The target was a DUF2147 domain-containing protein from Alphaproteobacteria.

Target sequence: MGRVSKGIAFAVLAIGVATPAVAGDPTGNYQRKNGDKVHVWVAEDKLYCRITEGKKKDFEMCHGMSPQGEAWFGKKMKHPGMPGFMTFNGTVTHDAKSIKIKGCAMGKSMCDSEVWTKLD

Starting nanobody, numbered sequentially along the chain: QVQLVESGGRLVQTGGSLRLSCAASGDTFSIKVMGWFRQAPGKEREFVAAIFLSGGTTYYADSVAGRFTISRDNAKNTVALQMNSLKPEDTAIYYCAAYVLVGFFNFTEYWGQGTQVTVSS

Computed backbone of the complex, before any changes:
Amino acid sequence: MGRVSKGIAFAVLAIGVATPAVAGDPTGNYQRKNGDKVHVWVAEDKLYCRITEGKKKDFEMCHGMSPQGEAWFGKKMKHPGMPGFMTFNGTVTHDAKSIKIKGCAMGKSMCDSEVWTKLD
Amino acid sequence: QVQLVESGGRLVQTGGSLRLSCAASGDTFSIKVMGWFRQAPGKEREFVAAIFLSGGTTYYADSVAGRFTISRDNAKNTVALQMNSLKPEDTAIYYCAAYVLVGFFNFTEYWGQGTQVTVSS
């Protein structure tokens, strides 16, 4: 007396572990509204940027900004239009076509943003 | 437009003290920062001290820290540089500077004509 069970249906649910989306690599060449060209790159999970063409060629605006969610954050950043003793705290966001840099200096008394357009 | 006029530069002996003053006129409400730079013969102009007019935060070059004090005078639109324990290497033309914000962290710089400070040994 033995029943033979036939028809083992194997439903294998592929449980994919969704990895969190990370910010894309913003590496590239960009142009500021004033016509300056800026190279942006990532090294050791830090964001850097430097003016490559313009009045202040070789000026380094980003000095190893840290990832912060889908953005990059930096303290004590420098800007070519600022006096050398001044700094600002900044946030960089990006998409396929542009970088947006936002920042505040002198506490909250001076905040602004600008957009750099990708050249490639 | 902003005009700056420095005063107070003169000959003093080593170890002496001197107070410089800088008066701003014109569109002074646009000024965010005022400061002092100096230039010795044969050297590049170098930063000395600065003050943020909105919060009073100050910055000093290492070479003058503890000896020089920048302050905003009780009369508005004037900044002063108190220079104590003066040394011969402080001999220079001292320039007042003012910074007006004109865009995303872009400043227009205004300069005075300078005032001579000479420290004798």

Nothing here was measured: every structure and every effect on binding is a computed prediction.

## Round 1: positions 59, 99 and 107

The binder got tryptophan in place of Tyr59, leucine in place of Tyr99 and leucine in place of Phe107. Both tyrosines had touched target Phe85, while Phe107 had hydrogen-bonded to Gly81's backbone and lain against Met82, Pro83, Met86 and Met110. Changed this way, the binder was predicted to bind less strongly.

Trp59 still reached the target's Phe85, but Leu99 did not, and Leu107 lost the hydrogen bond, Met86 and Met110. The leucines may have covered this greasy surface too thinly.

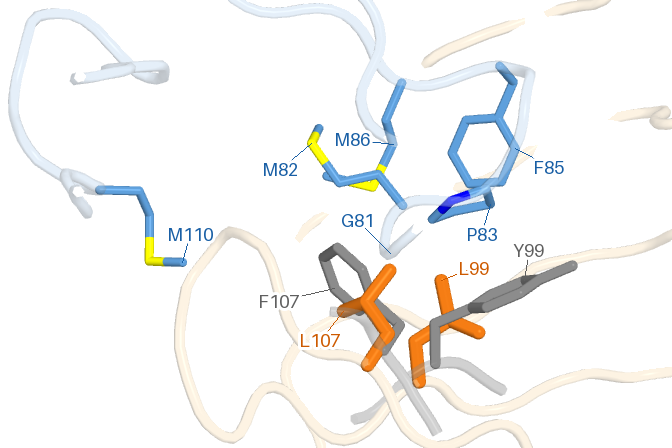
Leucines at binder positions 99 and 107 near target Pro83, Phe85 and Met86, with old side chains gray, new ones orange and target residues blue. Throughout, dashed lines are the polar contacts of just the one model drawn; the text goes by what most predictions agree on, which may be fewer bonds.

## Round 2: positions 50, 52 and 99

Asparagines went in place of CDR2's Ala50 and Phe52, and arginine in place of CDR3's Tyr99. The originals had covered target Pro83, Phe85, Met86 and Met106. In silico, affinity fell far below the baseline.

No reliable pose emerged. Polar groups probably suited this nonpolar patch poorly, though no change was isolated.

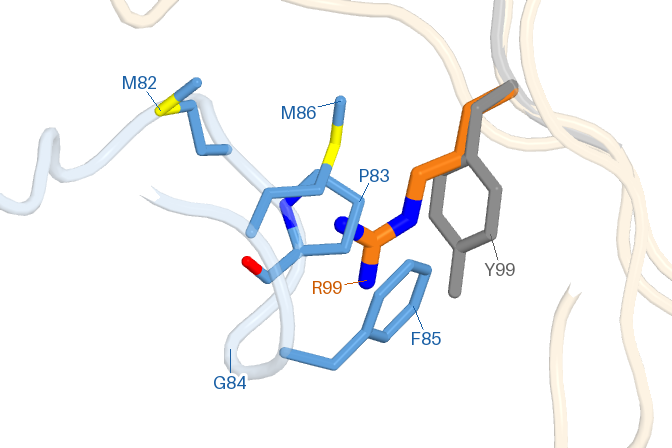
Arginine in place of Tyr99, laid onto the earlier pose near target Pro83 and Phe85.

## Round 3: positions 33, 101 and 107

Next came tryptophans in place of Val33 (against target Phe85 and Met86) and Leu101 (against Met110), plus tyrosine in place of Phe107, the partner of Gly81. What this did, basically, was reduce predicted binding.

Both tryptophans reached more target residues, but Tyr107 lost the backbone hydrogen bond, Met86 and Met110. The extra bulk may have displaced it.

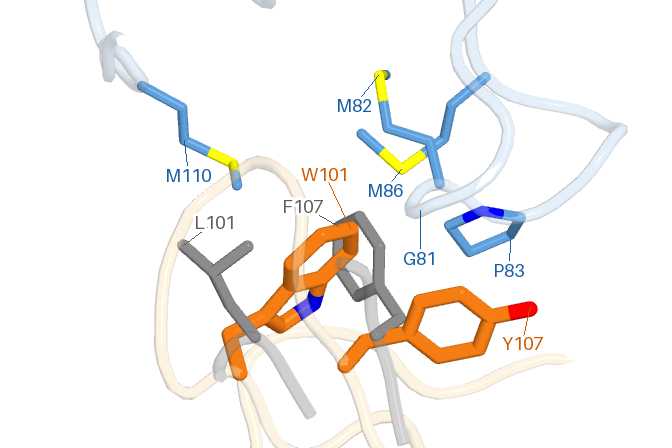
Tyrosine at 107 and tryptophan at 101 near target Pro83, Met86 and Met110.

## Round 4: positions 33, 105 and 107

This round put alanine in place of Val33, glycine in place of Phe105 and arginine in place of Phe107. Phe105 had filled a target pocket including His79, Met82, Phe88 and Ala105, and the other two had touched Met86. Predicted call: much weaker binding.

The complex could not be modelled with confidence, plausibly because so much hydrophobic packing went at once.

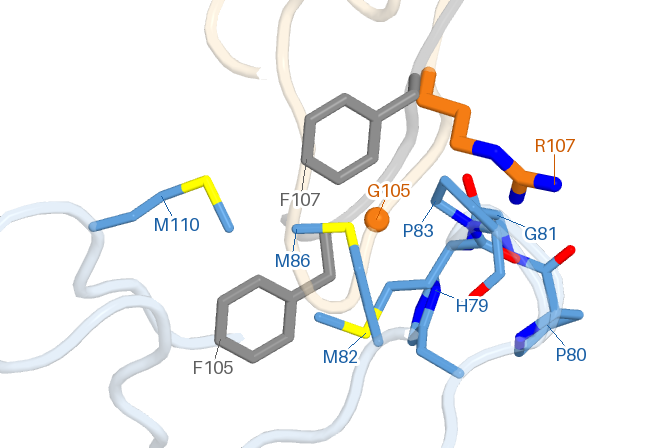
Glycine at 105 and arginine at 107, laid onto the earlier pose near target His79, Met82 and Met86.

## Round 5: position 101

Lysine went in place of CDR3's Leu101, which had leaned on target Met110. The change seemed to help predicted binding, and it entered the baseline.

Lys101 formed a salt bridge with target Asp112, and binder Phe105 gained a backbone hydrogen bond to that aspartate. Pairing the charges was apparently worth more than the leucine's packing.

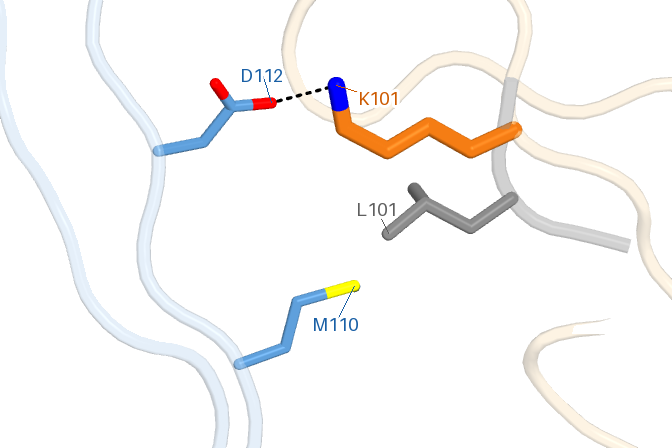
Lysine in place of Leu101, with target Met110 and Asp112.

## Round 6: position 54

Arginine was tried in place of CDR2's Ser54, which only grazed target Ser109. Against the baseline, predicted binding was about a tie, so serine stayed.

The arginine found no lasting partner, suggesting that it sat outside the working interface.

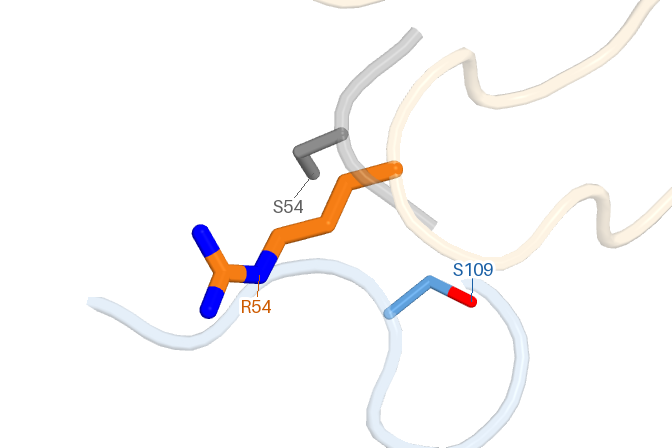
Arginine in place of Ser54, with target Ser109.

## Round 7: positions 52, 55 and 105

The changes were alanine in place of Phe52, serine in place of Gly55 and methionine in place of Phe105. Phe52 had by now been touching target Met86, Ala105, Ser109 and Met110, Gly55 had no steady contact, and Phe105 occupied the pocket. With these changes, the binder was expected to bind more strongly, and all three were kept.

Ala52 met target Met106, and Ser55 brushed Ser109. Met105 lay against the target's His79, Met82, Phe88 and Gly103 through Ala105. A flexible side chain may have fitted better there, but the credit belonged to the set.

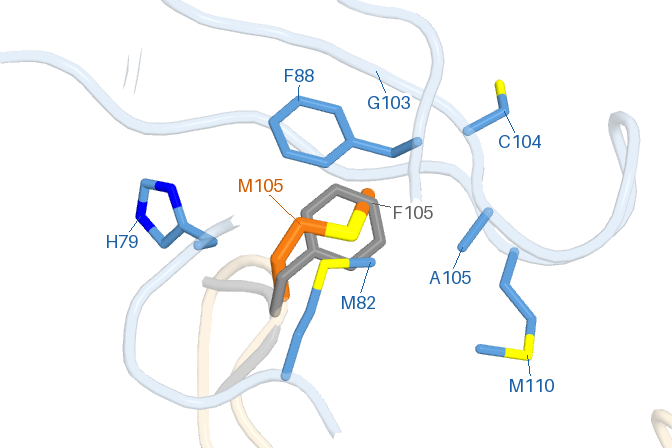
Methionine in place of Phe105, among target His79, Met82, Phe88 and Ala105.

## Round 8: position 105

Arginine went in place of the pocket-filling Met105. Computed affinity declined steeply from the baseline.

Arg105 hydrogen-bonded to the backbone of target Gly103 and Asp112 but lost Cys104 and Ala105, while binder Phe104 slipped off target Phe88 and Ile101. The new bonds probably could not pay for burying a charge.

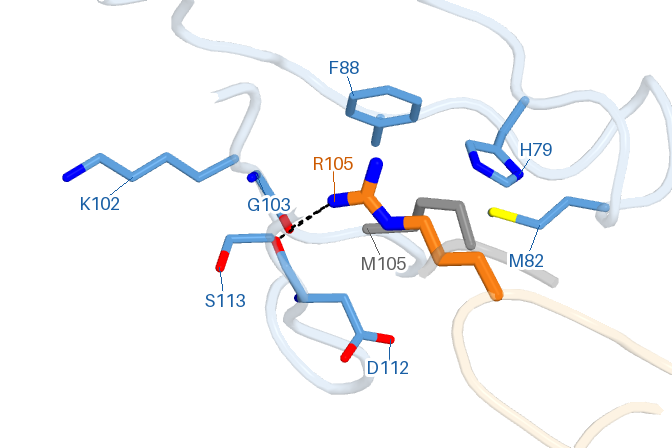
Arginine in place of Met105, near target Phe88, Gly103 and Asp112.

## Round 9: position 57

Valine was put in place of CDR2's Thr57, which rested on target Met106. In the prediction, this basically left binding as it was, and threonine stayed.

The similarly shaped valine kept that contact, so the hydroxyl looked dispensable.

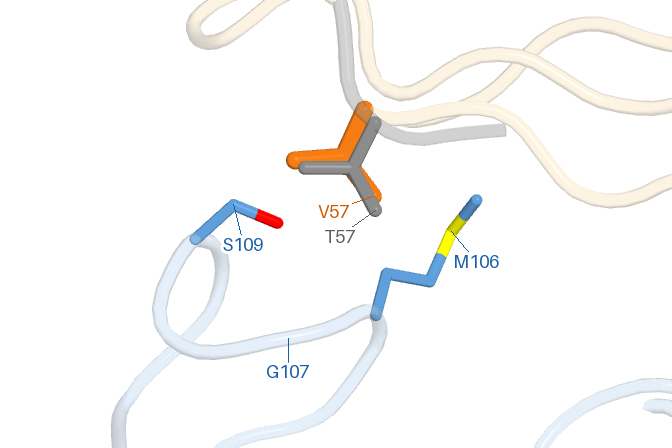
Valine in place of Thr57, beside target Met106.

## Round 10: position 57 again

This time serine went in place of Thr57, beside target Met106. Predicted call: no real difference, and the baseline stood.

Ser57 only skimmed the target's Met106 and Ser109, implying that packing here mattered little.

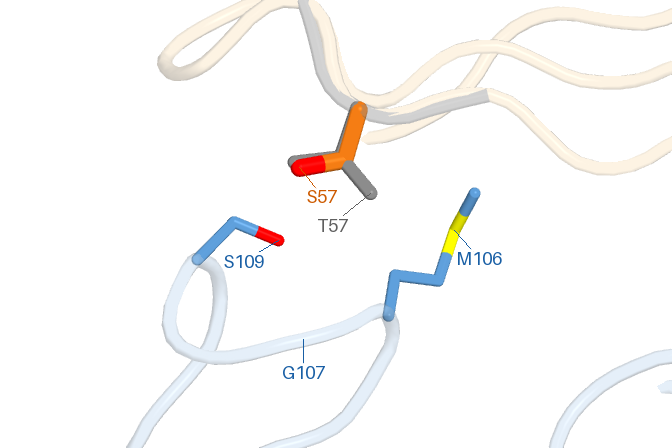
Serine in place of Thr57, near target Met106 and Ser109.

## Round 11: position 104

Leucine went in place of CDR3's Phe104, which had spread across target His79, Phe88, Ile101, Lys102 and Asp112 through Glu114. The change seemed to hurt modelled binding badly.

Of those target residues, Leu104 kept only Asp112. Hydrophobicity alone was apparently not enough, and this stretch of strands needed a broad, flat ring.

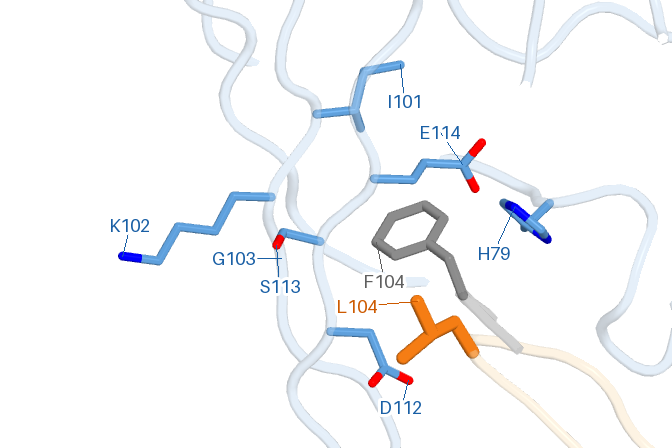
Leucine in place of Phe104, near target His79, Ile101 and Asp112.

## Round 12: positions 52, 104 and 105

The binder received phenylalanine in place of Ala52 (on target Met106), tyrosine in place of Phe104 (across the strands) and serine in place of Met105 (in the pocket). Variant versus baseline: a large predicted advantage to the baseline.

There was no trustworthy pose to inspect. A small polar serine in the pocket was one suspect, but the changes could not be separated.

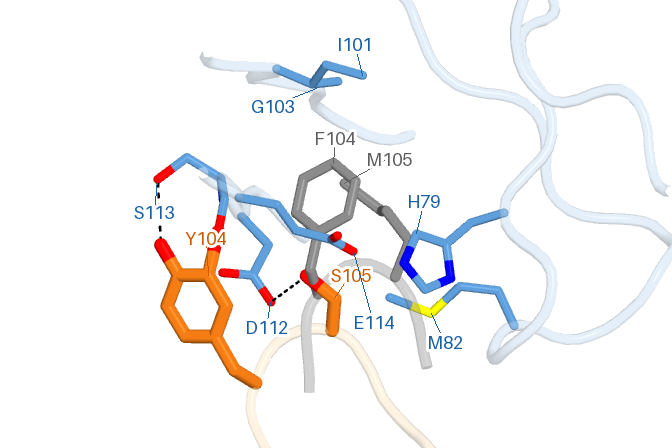
Serine at 105 and tyrosine at 104, with target His79, Met82 and Ile101.

## Round 13: position 105

Alanine was tried in place of Met105, whose contacts included target Phe88 and Cys104. So changed, the binder was predicted to bind far less strongly.

The alanine kept the backbone hydrogen bond to target Met82 but touched only that residue and His79. Binder Phe104 also lost target Phe88, Ile101 and Lys102, suggesting that a filled pocket helped seat the neighboring ring.

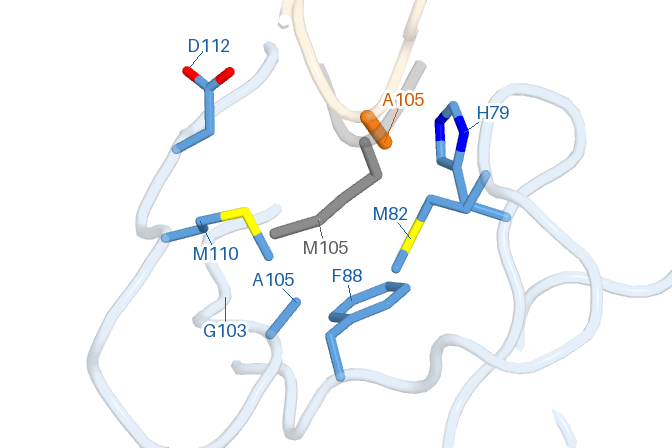
Alanine in place of Met105, near target His79, Met82 and Phe88.

## Round 14: position 99

Aspartate went in place of Tyr99, which had packed against target Pro83 and Phe85. In silico, affinity dropped far below the baseline.

This single change left no dependable pose. Swapping a ring for a charge beside those nonpolar residues was the likely cause, consistent with the arginine in round 2.

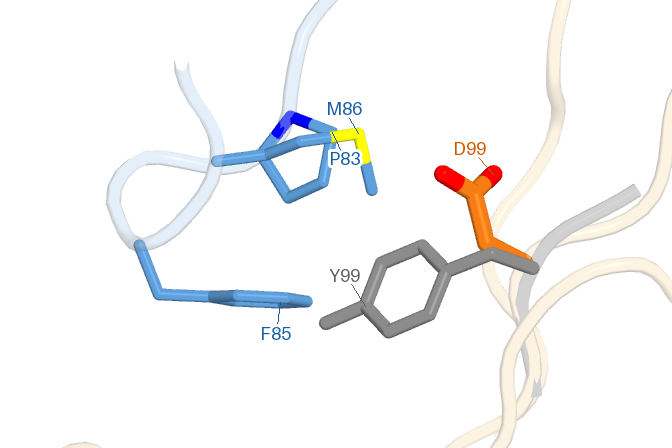
Aspartate in place of Tyr99, laid onto the earlier pose near target Pro83 and Phe85.

## Round 15: position 106

Aspartate was put in place of CDR3's Asn106, which had touched target Gly81. What that did was boost predicted binding, and it joined the baseline.

Asp106 merely brushed the target's Asn34 and Gly81, and binder Met105 lost its backbone hydrogen bond to target Met82. The contacts did not explain the gain.

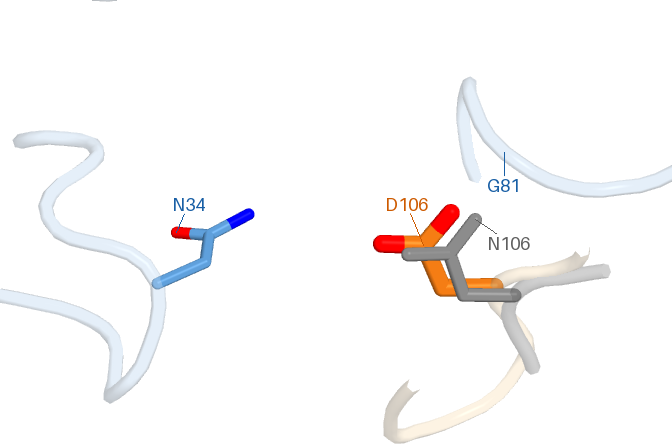
Aspartate in place of Asn106, near target Asn34 and Gly81.

## Round 16: position 101

Tyrosine went in place of Lys101, the salt-bridge partner of target Asp112. Predicted call: reduced binding.

Tyr101 hydrogen-bonded to that aspartate and packed on target Met110. Like the original leucine, it was neutral, which pointed to the positive charge as lysine's advantage.

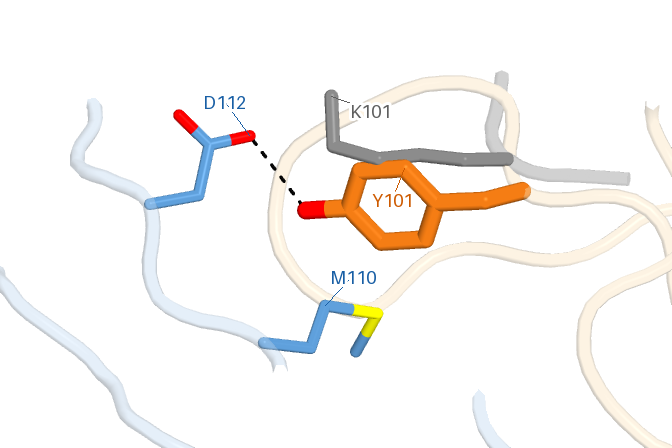
Tyrosine in place of Lys101, with target Met110 and Asp112.

## Round 17: position 104

Tyrosine alone went in place of Phe104, the ring lying between target His79 and Glu114. The change seemed to hurt predicted binding, though less than leucine had.

Tyr104 kept most of the packing and hydrogen-bonded to target His79, but lost Lys102. Perhaps the hydroxyl cost more to accommodate than its bond returned.

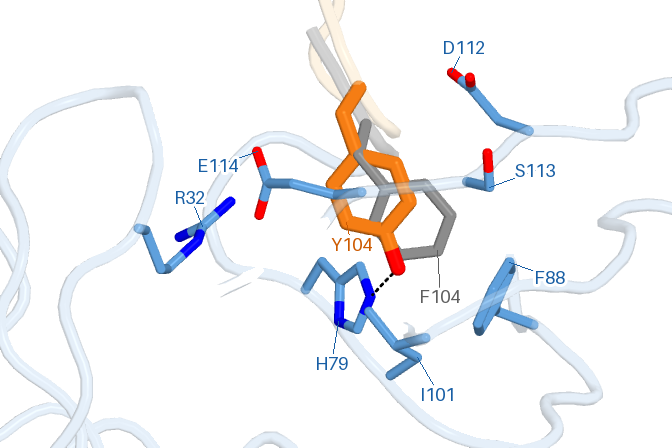
Tyrosine in place of Phe104, near target His79, Phe88 and Ile101.

## Round 18: positions 57, 104 and 106

The changes were valine in place of Thr57 (on target Met106), isoleucine in place of Phe104 (across the strands) and asparagine in place of Asp106 (grazing target Asn34 and Gly81). In predicted binding, the advantage went to the baseline by a wide margin.

Ile104 reached only target Asp112 and Glu114, echoing leucine. Valine had been harmless alone, so losing the ring and undoing round 15 probably shared the blame.

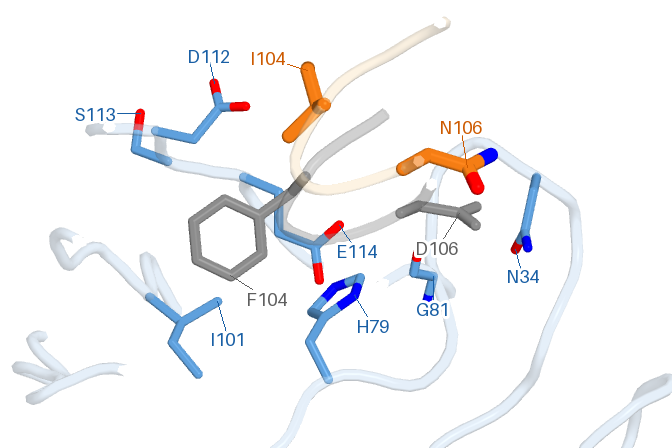
Isoleucine at 104 and asparagine at 106, with target Asn34, Gly81, Asp112 and Glu114.

## What the predictions favored

The best design came from round 15 and carried Ala52, Ser55, Lys101, Met105 and Asp106. Its modelled interface was confident, and it was predicted to bind far better than the starting nanobody.

Final sequence: QVQLVESGGRLVQTGGSLRLSCAASGDTFSIKVMGWFRQAPGKEREFVAAIALSSGTTYYADSVAGRFTISRDNAKNTVALQMNSLKPEDTAIYYCAAYVKVGFMDFTEYWGQGTQVTVSS

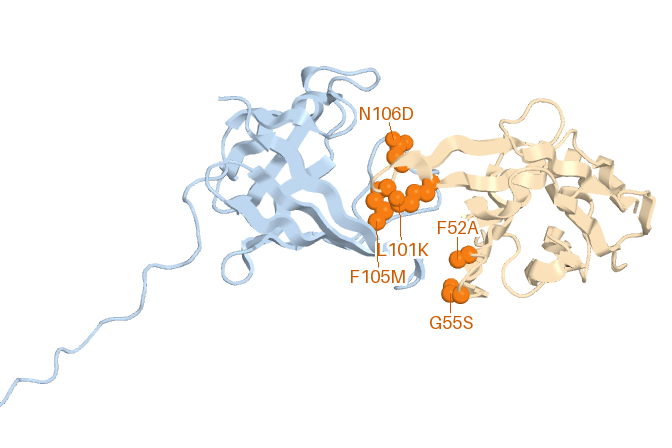
The final complex, with the target pale blue, the binder pale orange and side chains that differ from the start as orange spheres.

The predictions favored an interface led by CDR3. Binder position 104 wanted phenylalanine across the target's strands, 105 a sizeable nonpolar side chain such as methionine in the Met82 and Phe88 pocket, and 101 a positive charge facing Asp112. Tyr99 belonged against target Pro83 and Phe85, with binder Val33, Phe37, Phe47 and Ala50 also surrounding Phe85. Phe107 looked worth keeping, although it was never changed alone, and aspartate was preferred to asparagine at 106 for unclear reasons.

Binder positions 54 and 57 tolerated what was tried. The things to avoid were charge at 99 or 105, a tiny side chain at 105, and an aliphatic residue or added hydroxyl at 104. New hydrogen bonds did not make up for lost packing or a lost salt bridge.